Scientist: The target is a DUF493 domain-containing protein from Cytophagales, possibly just one domain of it, and the binder is a nanobody.

Target sequence: MAERENRYASFREKLEIEYTWPSAYTFKFIVPQGNEEKVRELFPESEVLEKKSSKGNYTSLTARVMAESSDAIIEVYVRAQHIEGLIAL

Starting nanobody: QVQLQESGGGLVQSGGSLRLSCAASRNIDSLNNLGWYRQAPGNQRELVASIFLRDIPYYVDSVKGRFTISRDIAENTVYLQMNSLNPEDTAVYYCKGNILRDGEYYEYWGKGTQVTVSS

A model of the two together, with the target as the first chain:
């Protein structure tokens, strides 16, 4: 808890400056081909828009969610970091 | 097109510290998901630490509280500070970065640096 707060304090502060909660927040992730389902699992109740690269070696996934807090946003990124090859935009 | 070169490995006693460096041939601000992986003999390469969105660090449970990942844009370098090392941390450590360029995804790895922790 305290360790997580320290590591994300800068990002949390940026989110609090930019947003008033609840608010729509857009996640954009890039994954290698084959890891799309792992990203979809982060958003079980939201539409996830997918676009493959021209050579098909990666997929861009976009999810717009109604977020209740900065911590809700951070939790998604914490979970996403376990996905091999994932890039957060 | 991107070259990553690790340094700072070596032999250290249990409880000791090392700082690994990864120098990039391209501005690291253009690299996404900068991170460190490690591979012990007989094991698969595993993620150790990474940085999302330039600000969001991730660590596997076995290194949380002991390792710190950071970057220095001016020196074009990614660091891994490793404290309270134990023999289970012995491995070859690799630096990794990704680039999205011209609609394509590129992945780059360093050649690795050996870390050996003696009891």
């Amino acid at each position: 808890m305290a360790e997580r707060e320290n590591r994300y304090a800068s990002f949390r502060e940026k989110l609090e400056i930019e947003y008033t909660w609840p608010s729509a927040y857009t996640f954009k992730f890039i994954v290698p081909q084959g890891n799309e389902e792992k990203v979809r699992e982060l958003f079980p109740e939201s539409e996830v828009l997918e676009k493959k690269s021209s050579k098909g070696n990666y997929t861009s996934l976009t999810a717009r969610v109604m977020a209740e807090s900065s911590d809700a946003i951070i939790e998604v990124y914490v979970r996403a970091q376990h996905i091999e090859g994932l890039i957060a935009l | 097109q991107v070259q990553l070169q690790e340094s700072g490995g070596g032999l250290v006693q249990s409880g000791g510290s090392l700082r690994l460096s990864c120098a990039a041939s391209r501005n690291i601000d253009s690299l996404n998901n900068l991170g460190w992986y490690r591979q012990a003999p007989g094991n698969q390469r595993e993620l150790v630490a990474s940085i999302f969105l330039r600000d969001i660090p991730y660590y596997v449970d076995s290194v949380k509280g002991r390792f710190t990942i950071s970057r220095d844009i001016a020196e074009n370098t990614v660091y891994l500070q490793m404290n309270s090392l134990n023999p289970e941390d012995t491995a070859v450590y690799y630096c990794k970065g990704n680039i999205l360029r011209d609609g394509e995804y590129y992945e780059y790895w360093g050649k690795g640096t050996q870390v050996t922790v003696s009891s």

Numbering runs sequentially along each chain, without an antibody scheme. Where is the site?

Colleague: It spans the target's helical residues around Tyr8, Phe11, Tyr77 and Gln81, strand residues Ile30 and Tyr58, and the tail from Glu84 to Leu89. Structures and outcomes alike are computer predictions, unchecked by experiment. Each step is compared with the template, the best design so far.

Scientist: What does arginine in place of the binder's Phe52, in CDR2, do?

Colleague: It is computed to be unfavorable. The phenylalanine rests against the target's Gln81, Leu86 and Ala88, while the variant has no dependable pose. A long, charged side chain probably suits this largely nonpolar patch poorly.

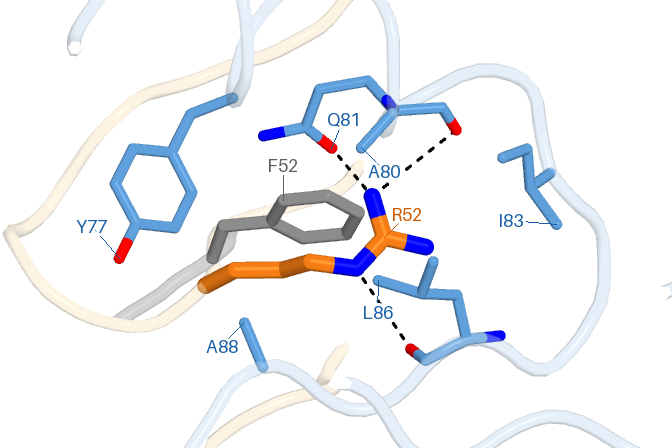
Arginine in place of Phe52 near target Gln81, Leu86 and Ala88, with the old side chain gray, the new one orange and target residues blue. Dashes in these pictures mark polar contacts in a single prediction; the discussion ignores those that don't recur across predictions.

Scientist: And arginine in place of Ile56, in the same loop?

Colleague: That is computed to be neutral, so the template stays. Isoleucine touches the target's Tyr8, Phe11 and Tyr77, and arginine keeps only Tyr8. Elsewhere, binder Asn33 gains target Gly85 and binder Phe52 loses target Ala88. The full aromatic contact appears dispensable here.

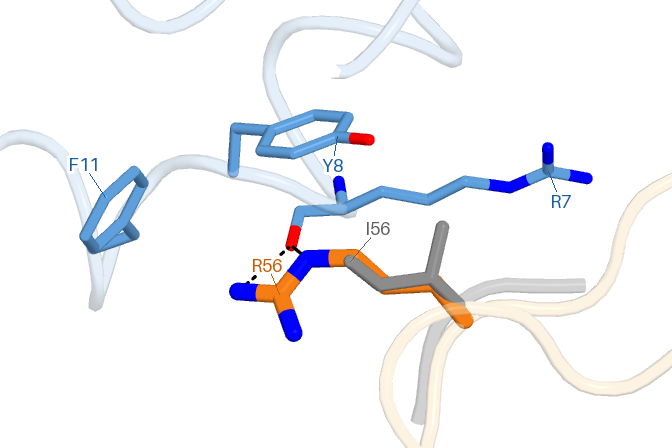
Arginine in place of Ile56 near target Arg7, Tyr8 and Phe11, with the old binder laid onto the new pose.

Scientist: How about threonine in place of Pro57, also in CDR2?

Colleague: The edit is computed to be unfavorable. Proline only grazes the target's Arg7 and Tyr8, yet the variant cannot be placed reliably. Such faint contacts don't explain it; threonine may alter the loop's shape.

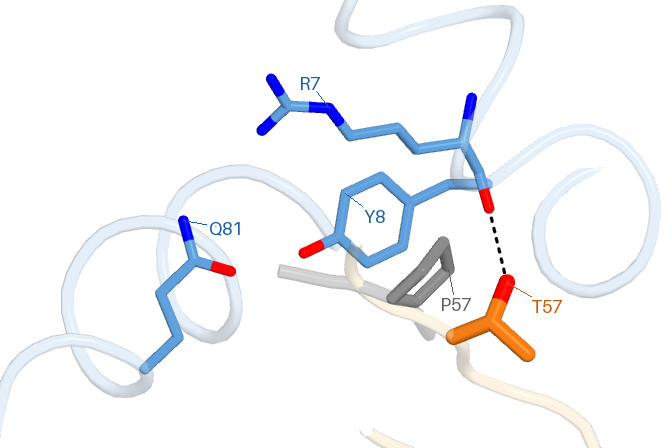
Threonine in place of Pro57 near target Arg7, Tyr8 and Gln81.

Scientist: Suppose the binder takes glycine in place of Phe52 and, in CDR3, tyrosine in place of Leu100.

Colleague: Together they are computed to be favorable, and both enter the template. Leucine touches the target's Ile30 and Tyr58; the broader tyrosine ring adds Ile87 and Leu89. Glycine makes no lasting contact, but the pose shifts and binder Leu53 reaches target Ala80, Gln81 and Leu86, while binder Glu104 leaves target Lys55. Leu53 may partly replace the missing ring, though neither edit can be credited alone.

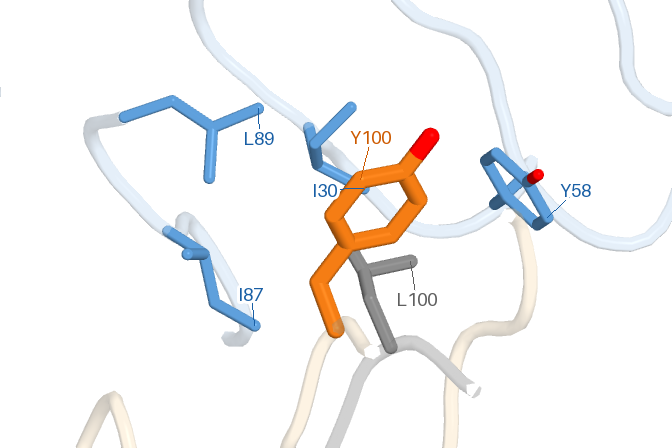
Tyrosine in place of Leu100 near target Ile30, Tyr58, Ile87 and Leu89.

Scientist: What about lysine in place of the binder's own Tyr58, in CDR2?

Colleague: This step is computed to be unfavorable. The tyrosine lies against the target's Gln81 and His82, and with lysine the pose becomes uncertain. A flexible, charged chain may be a poor substitute for a flat ring against that helix.

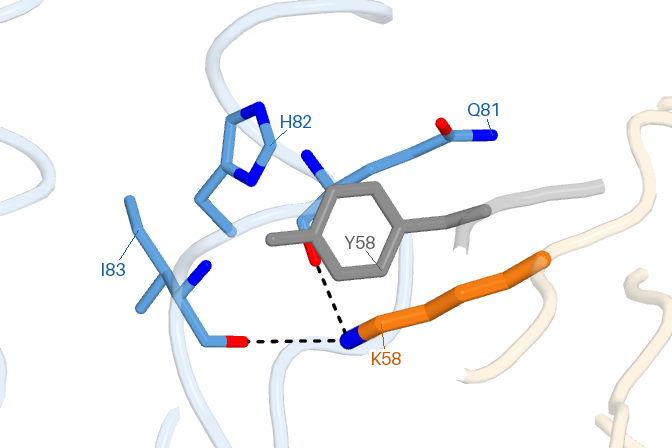
Lysine in place of binder Tyr58 near target Gln81, His82 and Ile83.

Scientist: Take two CDR3 edits, phenylalanine in place of Tyr100 and phenylalanine in place of Gly103.

Colleague: The pair is computed to be strongly unfavorable. In the template, Tyr100 covers its hydrophobic patch and the Gly103 backbone hydrogen-bonds to target Tyr58. No trustworthy pose emerges for the variant. The lost hydroxyl, the added bulk or both could be responsible.

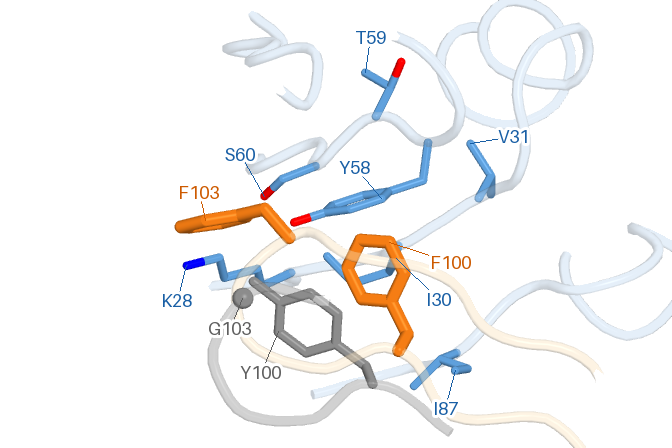
Phenylalanine in place of both Tyr100 and Gly103 near target Ile30, Tyr58 and Ile87, with the variant laid onto the earlier design's pose.

Scientist: And methionine in place of Ile99, in CDR3?

Colleague: It is computed to make no real difference, and Ile99 stays. Either residue just brushes target Ile87. Binder Tyr37 gains a contact and binder Lys96 a salt bridge with target Glu84, and binder Lys64 moves away from the like-charged target Arg4, all without net benefit.

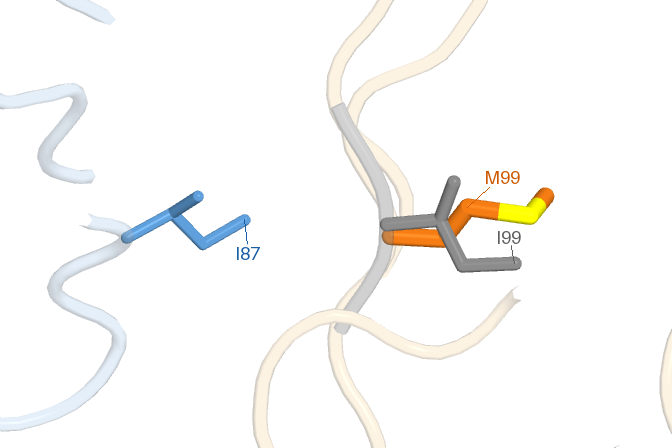
Methionine in place of Ile99 near target Ile87.

Scientist: What happens with asparagine in place of both the binder's Tyr58 and Tyr100?

Colleague: That combination is computed to be unfavorable. One ring meets the target's Gln81 and His82, the other Ile30, Tyr58, Ile87 and Leu89, and without them no pose is convincing. Small polar side chains probably cover too little surface, though the two effects can't be separated.

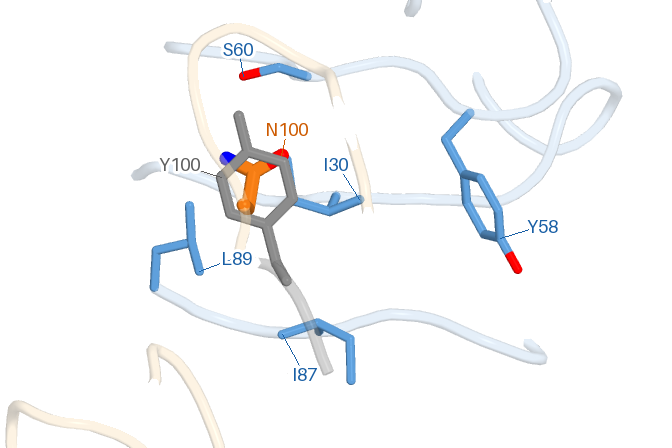
Asparagine in place of Tyr100 near target Ile30, Tyr58, Ile87 and Leu89.

Scientist: At those binder positions, what about glutamine in place of Tyr58 and tryptophan in place of Tyr100?

Colleague: The step is computed to be neutral, leaving the template as it is. The pose is different: glutamine hydrogen-bonds to the target's Leu86 backbone instead of touching Gln81 and His82. Tryptophan keeps target Ile30 and Leu89 but trades Tyr58 and Ile87 for Ser53 and Ser60. So another arrangement can apparently do without both tyrosines.

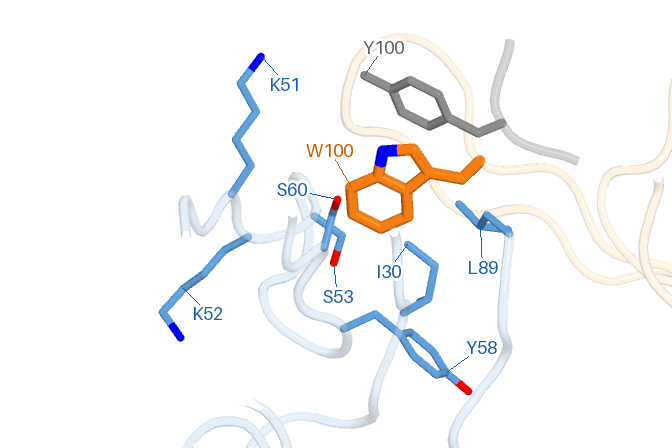
Tryptophan in place of Tyr100 near target Ile30, Ser53, Ser60 and Leu89, with the old binder laid onto the new pose.

Scientist: How does phenylalanine in place of Tyr105, in CDR3, fare?

Colleague: It is computed to be unfavorable. Tyrosine touches the target's Ile30, Pro32, Tyr58 and Ile87 and hydrogen-bonds to the Gly85 backbone. Phenylalanine, lacking the hydroxyl, loses that bond and Pro32. The pose shifts, bringing some new contacts but breaking binder Asn33's bond to the target Leu86 backbone. The hydroxyl seems to help hold this pose.

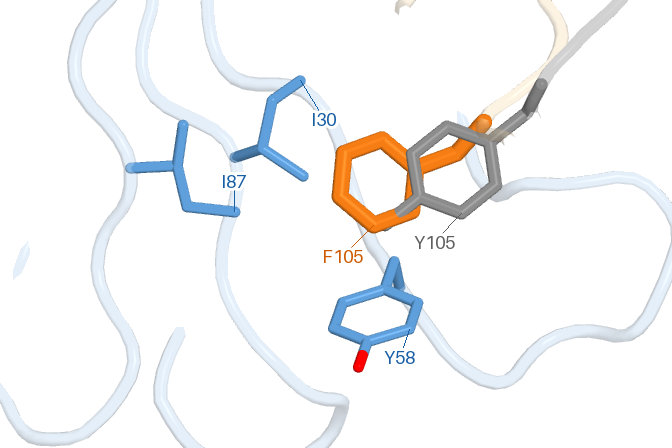
Phenylalanine in place of Tyr105 near target Ile30, Tyr58 and Ile87.

Scientist: And leucine in place of Lys96, at the base of CDR3?

Colleague: Leucine there is computed to be unfavorable. Lysine only skims target Gly85, and leucine has no consistent contact. Farther off, binder Leu53 loses target Tyr77, and the binder's Pro57 backbone loses a hydrogen bond to target Gln81. The effect looks indirect, and the local contacts don't explain it.

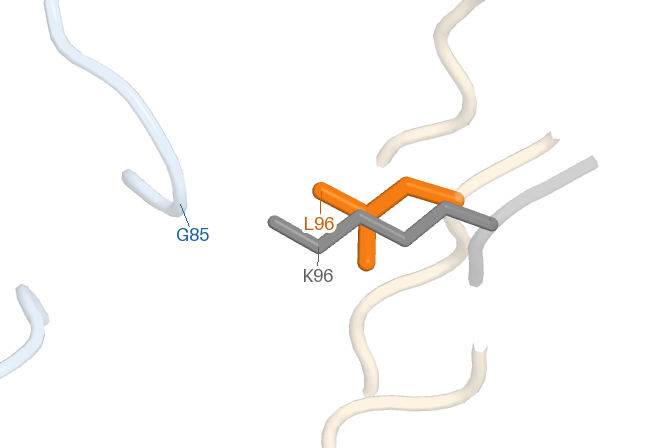
Leucine in place of Lys96 near target Gly85.

Scientist: What of aspartate in place of Asn98 with leucine in place of Tyr105, both in CDR3?

Colleague: They are computed to be neutral together, and neither is kept. Aspartate touches target Ile87 as asparagine does. Leucine retains target Tyr58 and Ile87 but loses Ile30, Pro32 and the Gly85 bond. The pose shifts, with binder Asn32 reaching target Leu89 and binder Ile56 reaching target Tyr77. Aspartate or the repositioning may offset the losses.

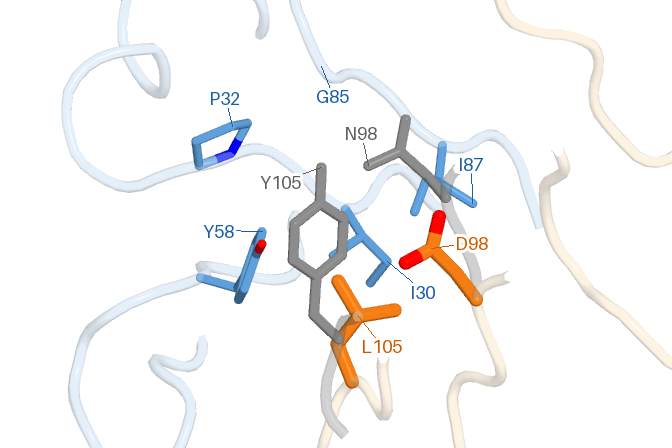
Leucine in place of Tyr105 and aspartate in place of Asn98 near target Ile30, Pro32, Tyr58, Gly85 and Ile87.

Scientist: What does isoleucine in place of Leu31, in CDR1, do?

Colleague: It is computed to be favorable and joins the template. Neither side chain holds a contact with the target. Binder Lys64 moves away from target Arg4, but that also happens with methionine at 99 to no benefit, so the contacts leave this gain unexplained.

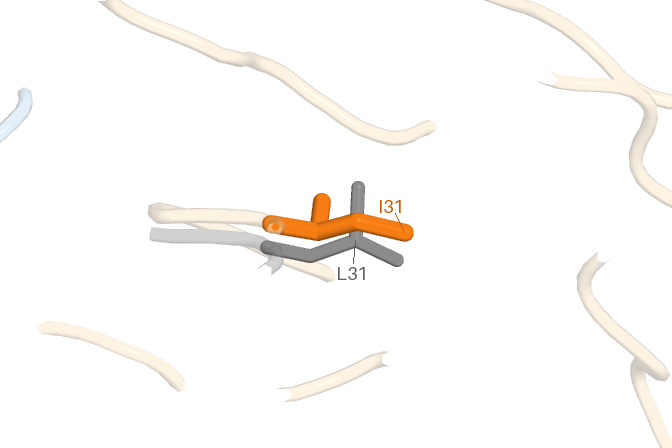
Isoleucine in place of Leu31, with no target residue close enough to be drawn.

Scientist: And tyrosine in place of Arg54, in CDR2?

Colleague: This edit is computed to be strongly favorable, and the template takes it. Arginine touches the target's Phe11 and Tyr77, hydrogen-bonding to Tyr77 and the Leu89 backbone. Tyrosine keeps only Phe11, and binder Leu53 loses target Ala80, Gln81 and Leu86. However, binder Asn33 and Ser50 now hydrogen-bond to target Gln81, and framework Tyr37 to target Glu84. An uncharged ring beside Phe11 may let the binder settle where those bonds can form.

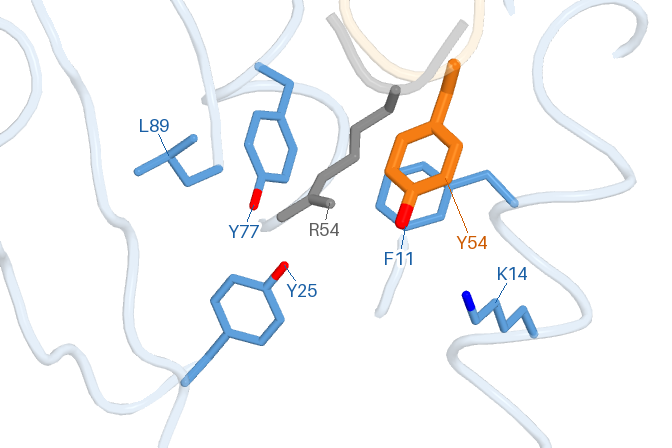
Tyrosine in place of Arg54 near target Phe11, Tyr77 and Leu89.

Scientist: What about leucine in place of Gly103, in CDR3?

Colleague: That is computed to be unfavorable. The backbone bond to target Tyr58 survives, but the three newly gained bonds to target Gln81 and Glu84 disappear. Glycine may allow a loop shape that bulky residues disturb, which would also fit the earlier pair containing phenylalanine here.

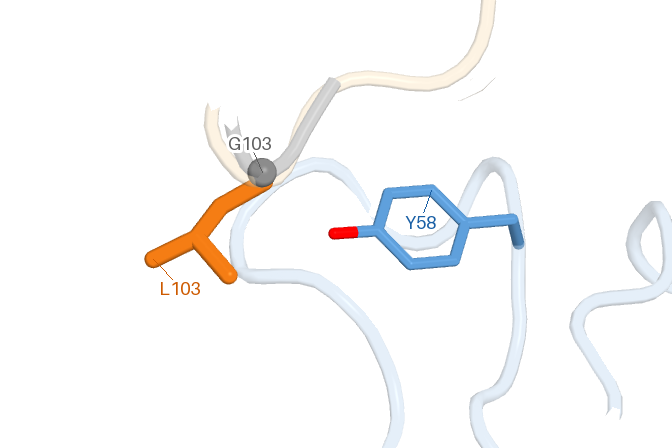
Leucine in place of Gly103 near target Tyr58.

Scientist: And threonine in place of Asn33, in CDR1?

Colleague: The step is computed to be highly unfavorable. Asparagine hydrogen-bonds to both target Gln81 and the Leu86 backbone, whereas threonine keeps only the latter. Binder Ser50 also loses Gln81, and binder Ile56 loses target Val78. The amide can probably bridge two partners where the shorter threonine cannot.

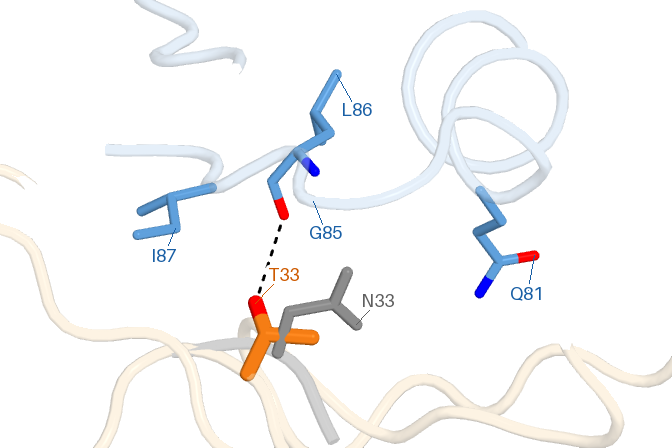
Threonine in place of Asn33 near target Gln81, Gly85, Leu86 and Ile87.

Scientist: Consider proline in place of Ile99 with asparagine in place of Tyr105, both in CDR3.

Colleague: These are computed to be very unfavorable. Ile99 has only a glancing contact with target Ile87, while Tyr105 supplies broad packing and the bond to target Gly85. The variant's placement is too uncertain to read. Proline could distort the loop, and asparagine could leave the hydrophobic patch uncovered.

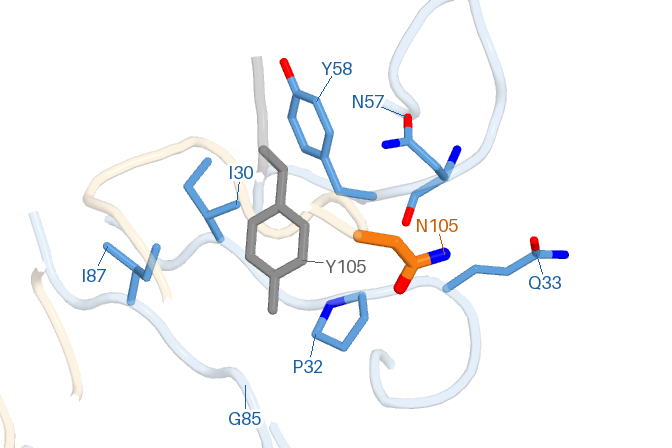
Asparagine in place of Tyr105 near target Ile30, Pro32, Tyr58 and Ile87, with the variant laid onto the earlier design's pose.

Scientist: What about phenylalanine in place of Tyr54 and arginine in place of Pro57, in CDR2?

Colleague: The pair is computed to be neutral, so the template stands. Phenylalanine keeps target Phe11 and adds Tyr77. Proline rests on target Arg7; arginine puts a like charge beside it, but its backbone hydrogen-bonds to target Tyr8. Gains and repulsion may cancel, and proline is evidently not essential in this combination.

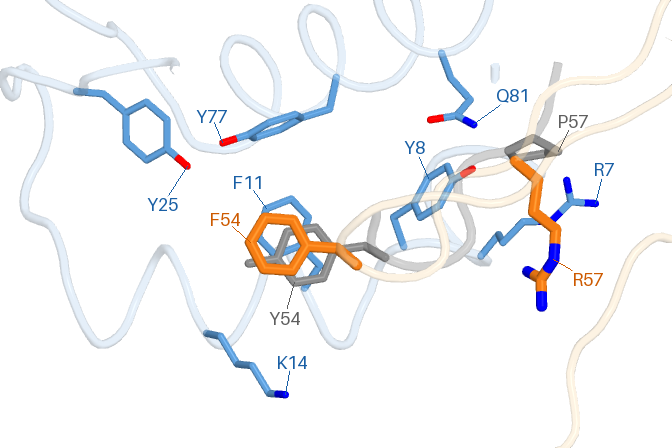
Arginine in place of Pro57 and phenylalanine in place of Tyr54 near target Arg7, Tyr8, Phe11 and Tyr77.

Scientist: Which design is best overall?

Colleague: The one carrying Ile31, Gly52, Tyr54 and Tyr100. It is computed to be far more favorable than the start, with a confidently predicted interface.

Its sequence: QVQLQESGGGLVQSGGSLRLSCAASRNIDSINNLGWYRQAPGNQRELVASIGLYDIPYYVDSVKGRFTISRDIAENTVYLQMNSLNPEDTAVYYCKGNIYRDGEYYEYWGKGTQVTVSS

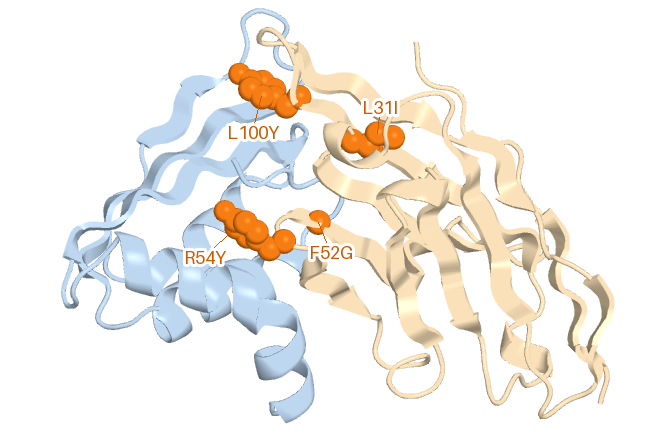
The whole final complex, with the target pale blue, the binder pale orange and side chains that differ from the start as orange spheres.

Scientist: So what does this target want from a binder?

Colleague: The predictions favor aromatic cover for the target's Ile30, Tyr58 and Ile87, supplied by binder Tyr100 and Tyr105, with the latter's hydroxyl reaching the target Gly85 backbone. They favor an uncharged ring at binder position 54 against target Phe11, and tyrosine at 58 against target Gln81 and His82. Between these patches, the binder needs polar groups: Asn33 bridging target Gln81 and the Leu86 backbone, supported by Ser50 at target Gln81 and Tyr37 at target Glu84. Glycine at 52, paired with Tyr100, and isoleucine at 31 are also preferred.

On the binder, the predictions argue against arginine at 52, lysine at 58, threonine at 33 or 57, leucine at 96, bulk at 103 and simply removing the hydroxyl at 105. Combinations putting asparagine at 100 or 105 also fare poorly.